Client: The target is a tyrosine specific protein phosphatases domain-containing protein from Actinomycetes.

Target sequence: MTDPTVERLEFTAVANLRDLGGWATTDGRRVTRGRLFRSAALDRASDADRGTLVGLGLRSIYDLRSIAETQAAPDPVLAGVVGIHLDVVADAQSISAPANLDKVLSDPETVALASEKLADGSGVARMVESYRELVNLPSALASYRALFIGLLDDDAALFHCTAGKDRTGWAAASLLTLLGVERDDVYRDYLLTNEQFLPAIAHIFDGFAAAGGDPELLRPLLGVRADYLDAAFAEVEQLFGTVERYFAEGLGIDDDAQAELRERYLV

Starting nanobody, numbered sequentially rather than by an antibody scheme: QLQLVESGGGLVQAGGSLRLSCTASGSITGMGWFRQGPGKEREFVAVINADGGNTYYVDSVKGRFTISRDNAKNTLYLQMNSLKSEDTAVYYCAAISFQRYSLFNLWGKGTRVTVSS

Predicted complex (target, then binder):
Amino acid sequence: MTDPTVERLEFTAVANLRDLGGWATTDGRRVTRGRLFRSAALDRASDADRGTLVGLGLRSIYDLRSIAETQAAPDPVLAGVVGIHLDVVADAQSISAPANLDKVLSDPETVALASEKLADGSGVARMVESYRELVNLPSALASYRALFIGLLDDDAALFHCTAGKDRTGWAAASLLTLLGVERDDVYRDYLLTNEQFLPAIAHIFDGFAAAGGDPELLRPLLGVRADYLDAAFAEVEQLFGTVERYFAEGLGIDDDAQAELRERYLV
Amino acid sequence: QLQLVESGGGLVQAGGSLRLSCTASGSITGMGWFRQGPGKEREFVAVINADGGNTYYVDSVKGRFTISRDNAKNTLYLQMNSLKSEDTAVYYCAAISFQRYSLFNLWGKGTRVTVSS
């Protein structure tokens, strides 16, 4: 029997929005609630969503998208909130921004061509490679450095990309790992995108099917997979050895700064 | 469990004022007001963050409505001035609540405001 004074409503046009707080760490602490948020793009935020963002008390919003993505779908301007743009994949040669994905993936001719490509596994292989790029691109190193340096002097902060799954997912996974969250829980947060984002784009799957495609061919590319995140962690191991050394040597976040992040974001 | 109880609704003539209150049973983060007019969908009105430093209002109420909170009393207020007939609605207090897997807002039962011409 549902209590009529407690009602659960989904009224957000912002997909994948969540608090990173509450995860337990191996040293018996927890990630603090109300300080670290992640989401998909904010350009379609309703008045209720903008109210939610203000109600969170955000000081900063870190936009991890390309210049082209940000220009096409600007973040809202919110009083008292600083927007910071950090183009993670500025140095990528192979990045493509599907600005009208729902229209493109509902056209029968495009769907037939896409289905042939999706069935050969090359899209999954490209995603795996792009996760290595989140670790090794000079623009990714510079952008994640700026993000985590910003978090050393922040209050409540939100970071996002377009879907909140890949660029954002690596930011969250690497930070939670540094904070001491166990790997299984890091992956649980990462994979939650499949539950928190894919329903918001259900119409893309429906259109693909109506145009003659198999929607299950799209799922690996529009969602996330554990082997994508595996590729990022493997690249960290190959280039730096540990996540702590990735922060120190790759991002310039030395041991003292790492300790400060733990002090600020663990309770 | 966190509970939200609204009060202060009533009948008022156009141009008049009302002050709504919402008392929370415990500590909360951001709080806000939503409203649902006759035959309409529930819509956002205003929000205030936990320490009261930031607010946001829907355009139709800017300059007429003021949201505030008294954290010592766990109470949220909405001062509504220059009321218009289109402000007639059930007003709901809401708290911004996150769960690990989804975003939820917690709601009160509402308080009715009727603005007569």
């Amino acid at each position: 029997m549902t209590d009529p004074t407690v009602e659960r409503l989904e009224f957000t046009a912002v997909a994948n929005l969540r608090d990173l707080g509450g995860w337990a760490t191996t040293d018996g602490r927890r990630v603090t609630r109300g300080r670290l948020f992640r989401s998909a793009a904010l350009d379609r935020a309703s008045d209720a969503d903008r109210g939610t963002l203000v109600g969170l008390g955000l000081r900063s919003i870190y936009d991890l998208r390309s210049i082209a993505e940000t220009q096409a779908a600007p973040d809202p301007v919110l009083a008292g909130v600083v927007g910071i743009h950090l183009d993670v994949v500025a140095d990528a040669q192979s990045i493509s921004a599907p600005a009208n994905l729902d229209k493109v993936l509902s056209d029968p001719e495009t769907v037939a061509l896409a289905s042939e490509k999706l069935a050969d596994g090359s899209g999954v292989a490209r995603m795996v490679e792009s996760y290595r790029e989140l670790v090794n691109l000079p623009s990714a190193l510079a952008s994640y450095r700026a993000l985590f340096i910003g978090l050393l002097d922040d209050d409540a902060a939100l970071f996002h990309c377009t879907a909140g799954k890949d660029r954002t997912g690596w930011a969250a996974a690497s930070l939670l790992t540094l904070l001491g969250v166990e790997r299984d829980d890091v992956y649980r947060d990462y994979l939650l995108t499949n539950e928190q984002f894919l329903p918001a784009i259900a119409h893309i799957f429906d259109g693909f099917a109506a145009a003659g495609g198999d929607p299950e061919l799209l799922r690996p590319l529009l969602g996330v997979r554990a082997d994508y995140l595996d590729a990022a962690f493997a690249e960290v191991e190959q280039l730096f050895g540990t996540v702590e050394r990735y922060f120190a040597e790759g991002l310039g976040i030395d041991d003292d700064a790492q300790a400060e992040l733990r002090e600020r974001y663990l309770v | 469990q966190l509970q939200l109880v609204e009060s202060g609704g009533g009948l008022v003539q156009a141009g008049g004022s009302l002050r709504l209150s919402c008392t929370a049973s415990g500590s909360i983060t951001g709080m806000g007001w939503f409203r649902q007019g006759p035959g309409k969908e529930r819509e956002f009105v205003a929000v205030i963050n936990a320490d009261g430093g930031n607010t946001y209002y829907v355009d139709s109420v800017k300059g007429r409505f003021t949201i505030s909170r008294d954290n010592a009393k766990n109470t949220l207020y909405l001062q509504m001035n220059s009321l218009k007939s289109e402000d007639t609605a059930v007003y709901y207090c809401a708290a911004i609540s996150f769960q690990r897997y989804s975003l939820f807002n917690l709601w009160g039962k509402g308080t009715r405001v009727t603005v007569s011409s």

Consultant: All structures and binding outcomes here are computational predictions, and none has been measured.

Client: For the first step, could G30->K, S102->N and N105->S give the binder a tighter hold?

Consultant: No, the predicted hold is far looser. Beforehand, binder G30 grazes target G55, binder N105 skims target E7, R8 and L9, and binder S102 has no steady partner. The variant cannot be placed reliably on the target, and those faint contacts do not explain why.

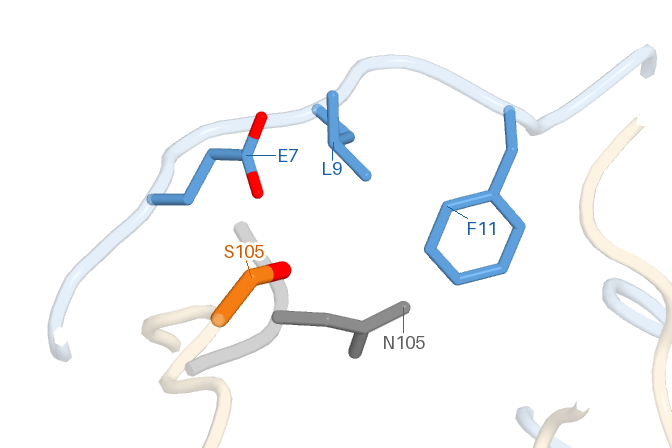
Binder N105->S is shown with target E7, L9 and F11, with the old side chain gray, the new one orange and target residues blue. The close-ups each come from a single predicted structure, whose polar contacts are dashed; the description keeps to bonds found in a majority of the models.

Client: Do V47->L and F104->H reduce binding?

Consultant: Yes, predicted binding falls sharply. In the starting design, binder V47 rests on G51 and V54 of a target helix, and binder F104 lies against target R8. The variant has no dependable pose. Leucine may crowd the helix, but its effect cannot be separated from the histidine's.

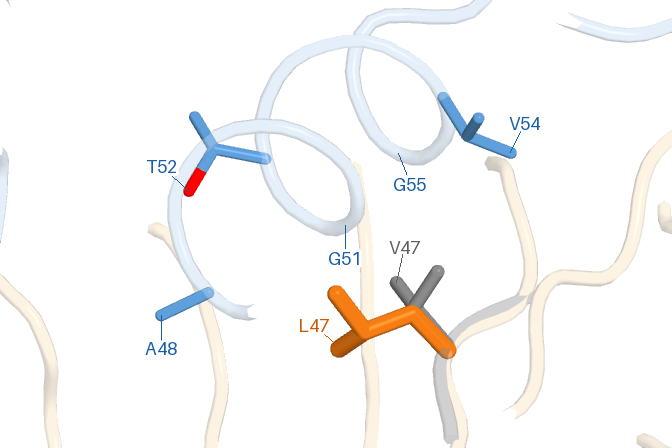
Binder V47->L is shown with target A48, G51, T52, V54 and G55.

Client: Rate F98->P with N105->S as positive, negative or null for affinity.

Consultant: Null, most likely, by prediction, so the starting design stays. Binder F98 packs against target F37 and L56, whereas proline finds no lasting contact, and binder S105 only brushes target R8. The binder shifts, losing its R42 salt bridge to target E7, its I96 contact with target T52 and its F104 contact with target R8. The contacts do not explain why these losses are tolerated.

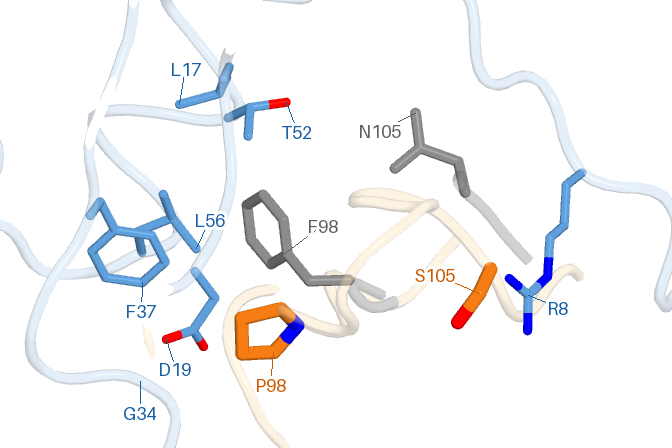
Binder F98->P and N105->S are shown with target residues including R8, F37, T52 and L56.

Client: Hypothetically, would Q99->P and R100->F make binding worse or better?

Consultant: Far worse, in the model. Binder Q99 has no stable contact to lose, but binder R100 lies against target W23. No trustworthy pose emerges afterward. Proline may restrict the loop's backbone, or a rigid ring may be a poor substitute for the long, flexible arginine.

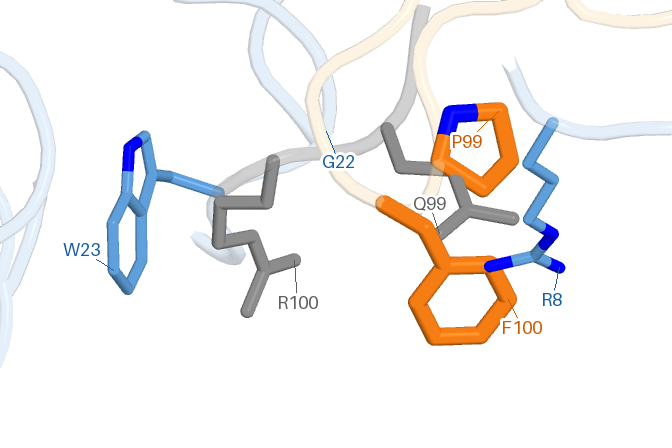
Binder Q99->P and R100->F are shown with target R8, G22 and W23.

Client: Do V47->L, F98->K and Y101->L sacrifice binding strength?

Consultant: Yes, a great deal of predicted strength is lost, along with any reliable placement. All three original residues touch the target: V47 at its helix, F98 at its F37 and L56, and Y101 at its L192, with a backbone hydrogen bond to its Q196. Lysine could bring a charge onto a greasy patch, though any of the substitutions may be responsible.

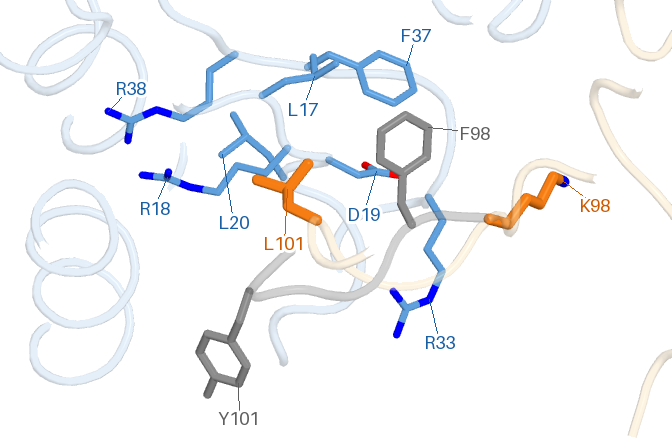
Binder F98->K and Y101->L are shown with target residues including L17, R18, R33 and F37.

Client: Is L103->G likely to be harmful to binding?

Consultant: No, it is predicted to be highly beneficial, and this becomes the best design so far. Binder L103 leans on target L17, while the glycine only grazes target L9 and T52. The binder repositions: its V58 meets target D47, its F104 moves from target R8 to G51 and T52, and its N49 leaves target G55. Removing bulk or freeing the backbone plausibly lets the loop settle better against the helix.

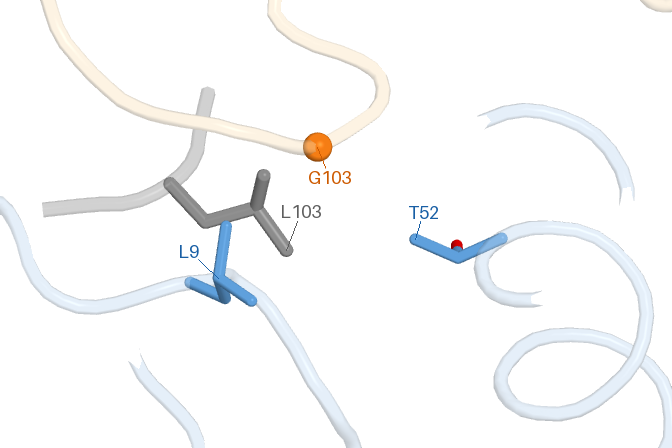
Binder L103->G is shown with target L9 and T52.

Client: With G103 carried forward, could G30->N and Y101->F tighten the hold?

Consultant: No, the expected hold is much looser. Before this step, binder G30 lightly touches target G55, and binder Y101 now rests on target E10. The variant's position is uncertain. Losing glycine's backbone freedom or tyrosine's hydroxyl could matter, but neither is tested alone.

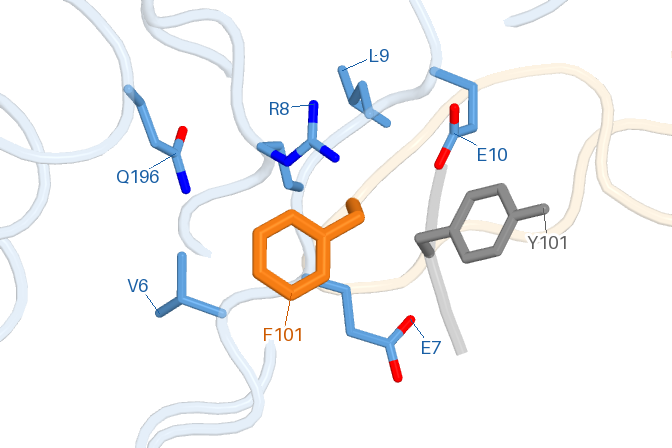
Binder Y101->F is shown with target V6 through E10 and Q196.

Client: Does V47->Y reduce binding?

Consultant: Yes, modelled binding drops steeply, with no convincing pose left. Binder V47 fits against target G51 and V54. Glycine has no side chain, so the helix can approach closely there, probably leaving too little room for an aromatic ring.

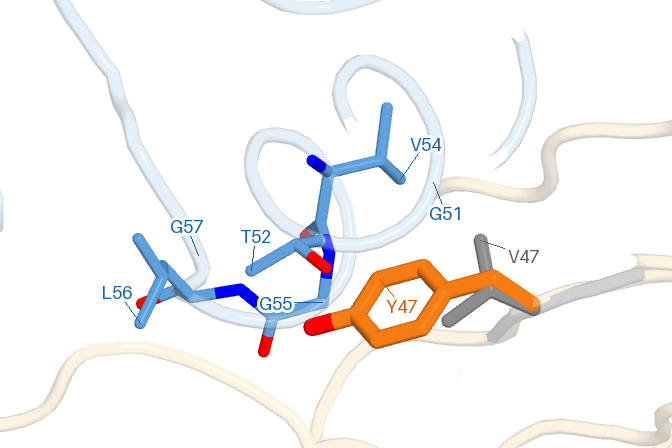
Binder V47->Y is shown with target residues including G51, V54 and G55.

Client: How would you rate G53->T, I96->G and S102->P for affinity: positive, negative or null?

Consultant: Positive, most likely: predicted affinity improves, and all three join the best design so far. Binder S102 only skims the target, whereas proline nestles against target L17, R18, F37 and L56. Binder position 96 gives up target T52, G55 and L56, and binder position 53 has no steady contact either way. Binder N49 regains target G55, and binder R100 gains packing on target W23 and a hydrogen bond between its backbone and that of target D19. Proline may fill a largely hydrophobic patch while stiffening the loop, though this step does not isolate it.

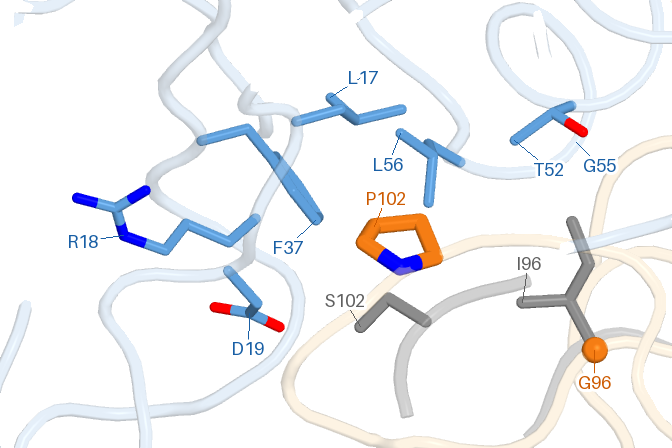
Binder S102->P and I96->G are shown with target residues including L17, R18, F37, T52 and L56.

Client: Would R100->V, hypothetically, make this binder worse or better?

Consultant: Much worse at binding, the prediction says. Binder R100 supplies that contact with target W23 and the backbone bond to target D19, and with valine the complex cannot be modelled confidently. A short, branched side chain may fail to reach the tryptophan and may also disturb the backbone pairing.

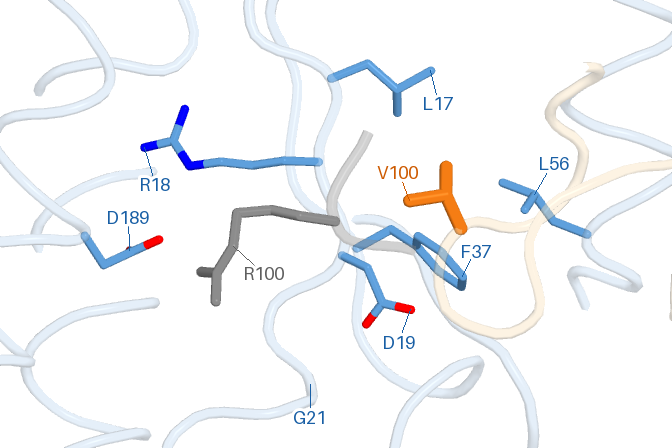
Binder R100->V is shown with target residues including L17, R18, D19 and G21.

Client: Is strength sacrificed by N54->V, Y101->T and F104->W?

Consultant: Yes, computed strength falls a long way. At binder position 54, valine still touches target V54 but replaces a hydrogen bond to the backbone of target A79 with simple packing. Binder position 101 leaves target R18 and Q196 for a backbone hydrogen bond to target R8. Binder W104 keeps target G51 and T52, adding hydrogen bonds to target L9 and T52. As the pose shifts, binder F34 and W107 reach target L9, but binder F34, N49 and Y56 lose target A48, G55 and V54, respectively. The new bonds apparently do not repay what is lost.

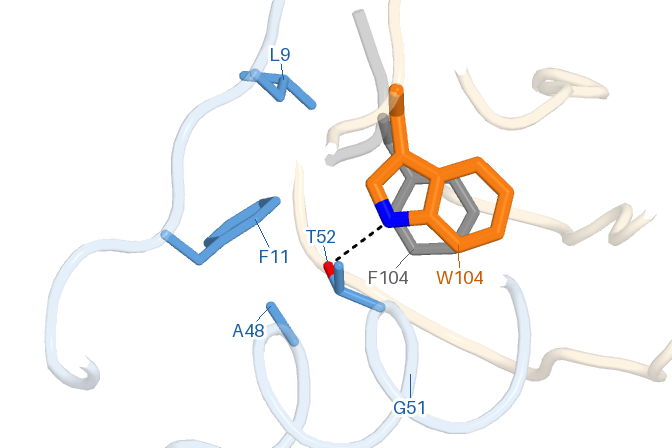
Binder F104->W is shown with target L9, F11, A48, G51 and T52.

Client: Are G96->I and Q99->A likely to harm binding?

Consultant: No, they are expected to help, and both are kept. The restored binder I96 covers target T52 and G55, where glycine makes no lasting contact. Binder position 99 only brushes target D19 and R33 before and after, and binder F104 loses target T52. Renewed nonpolar packing on the helix is a plausible reason, although the alanine may contribute.

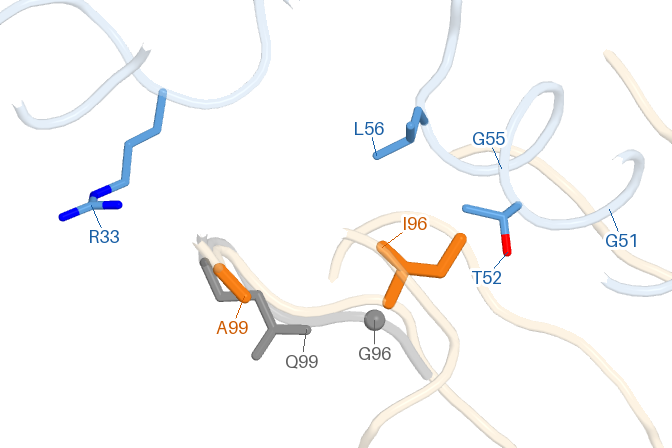
Binder G96->I and Q99->A are shown with target R33, G51, T52, G55 and L56.

Client: Could V47->E give a tighter hold?

Consultant: No, the modelled hold is far looser, and no clear pose remains. Binder V47 still sits on target G51 and V54. Glutamate would probably bury a charge against residues that cannot neutralize it.

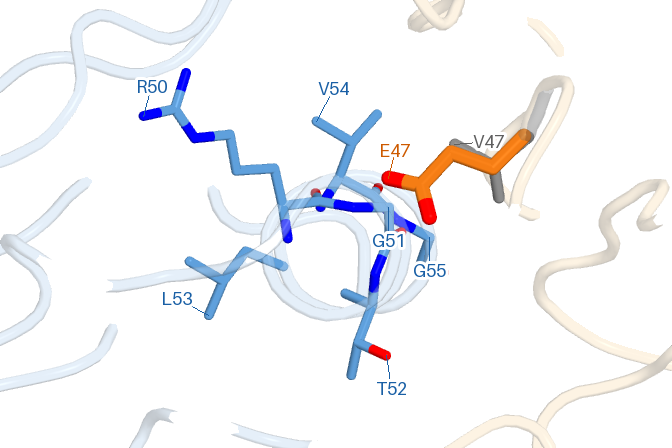
Binder V47->E is shown with target R50 through G55.

Client: Does V47->L alone reduce binding?

Consultant: Yes, predicted binding is greatly reduced. Valine's fit against target G51 and V54 gives way to an uncertain placement. Leucine is also hydrophobic, but is one carbon larger and branches differently, which suggests that shape matters here as well as polarity.

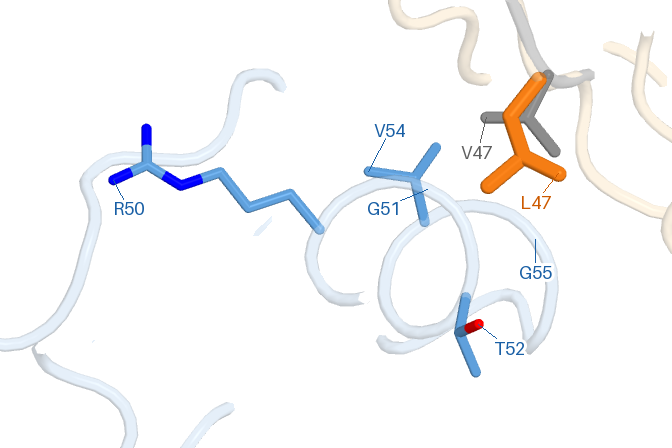
Binder V47->L is shown with target R50, G51, T52, V54 and G55.

Client: Which design is best overall?

Consultant: The one carrying G53->T, Q99->A, S102->P and L103->G, with I96 back in place. It is predicted to bind far better than the start, with a confidently modelled interface.

Its sequence: QLQLVESGGGLVQAGGSLRLSCTASGSITGMGWFRQGPGKEREFVAVINADGTNTYYVDSVKGRFTISRDNAKNTLYLQMNSLKSEDTAVYYCAAISFARYPGFNLWGKGTRVTVSS

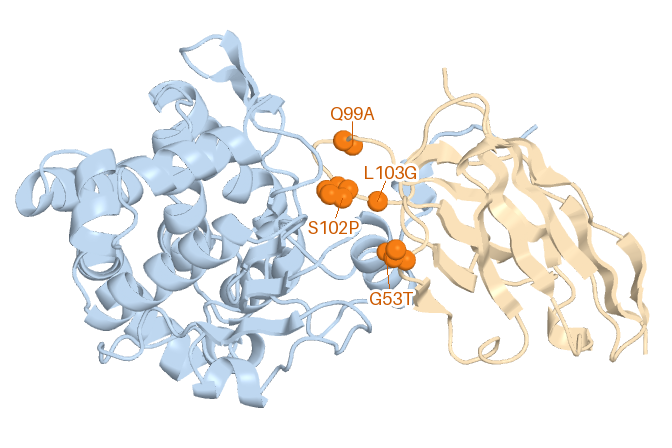
The final complex is shown with the target pale blue, the binder pale orange and side chains that differ from the start as orange spheres.

Client: What does this target want from a binder?

Consultant: The predictions favor close packing along the target helix from D47 to G55, supplied by binder F34, F44, V47, N49, Y56, I96 and F104. Most are aromatic or aliphatic, and hydrogen bonds join binder Y56 to target D47 and binder N54 to the backbone of target A79. Binder position 47 appears to need compact, nonpolar valine, since leucine, tyrosine and glutamate each fare far worse.

In the binder's long loop, they favor arginine at 100, against target R18, D19 and W23; proline at 102, on target L17, R18, F37 and L56; and glycine rather than leucine at 103. Binder Y101, on target R18 and Q196, seems worth keeping, though its support, like the proline's, comes only from combined substitutions. They disfavor bulk or charge at binder position 47, a short branched residue at 100 and, more tentatively, trading helix packing for hydrogen bonds elsewhere.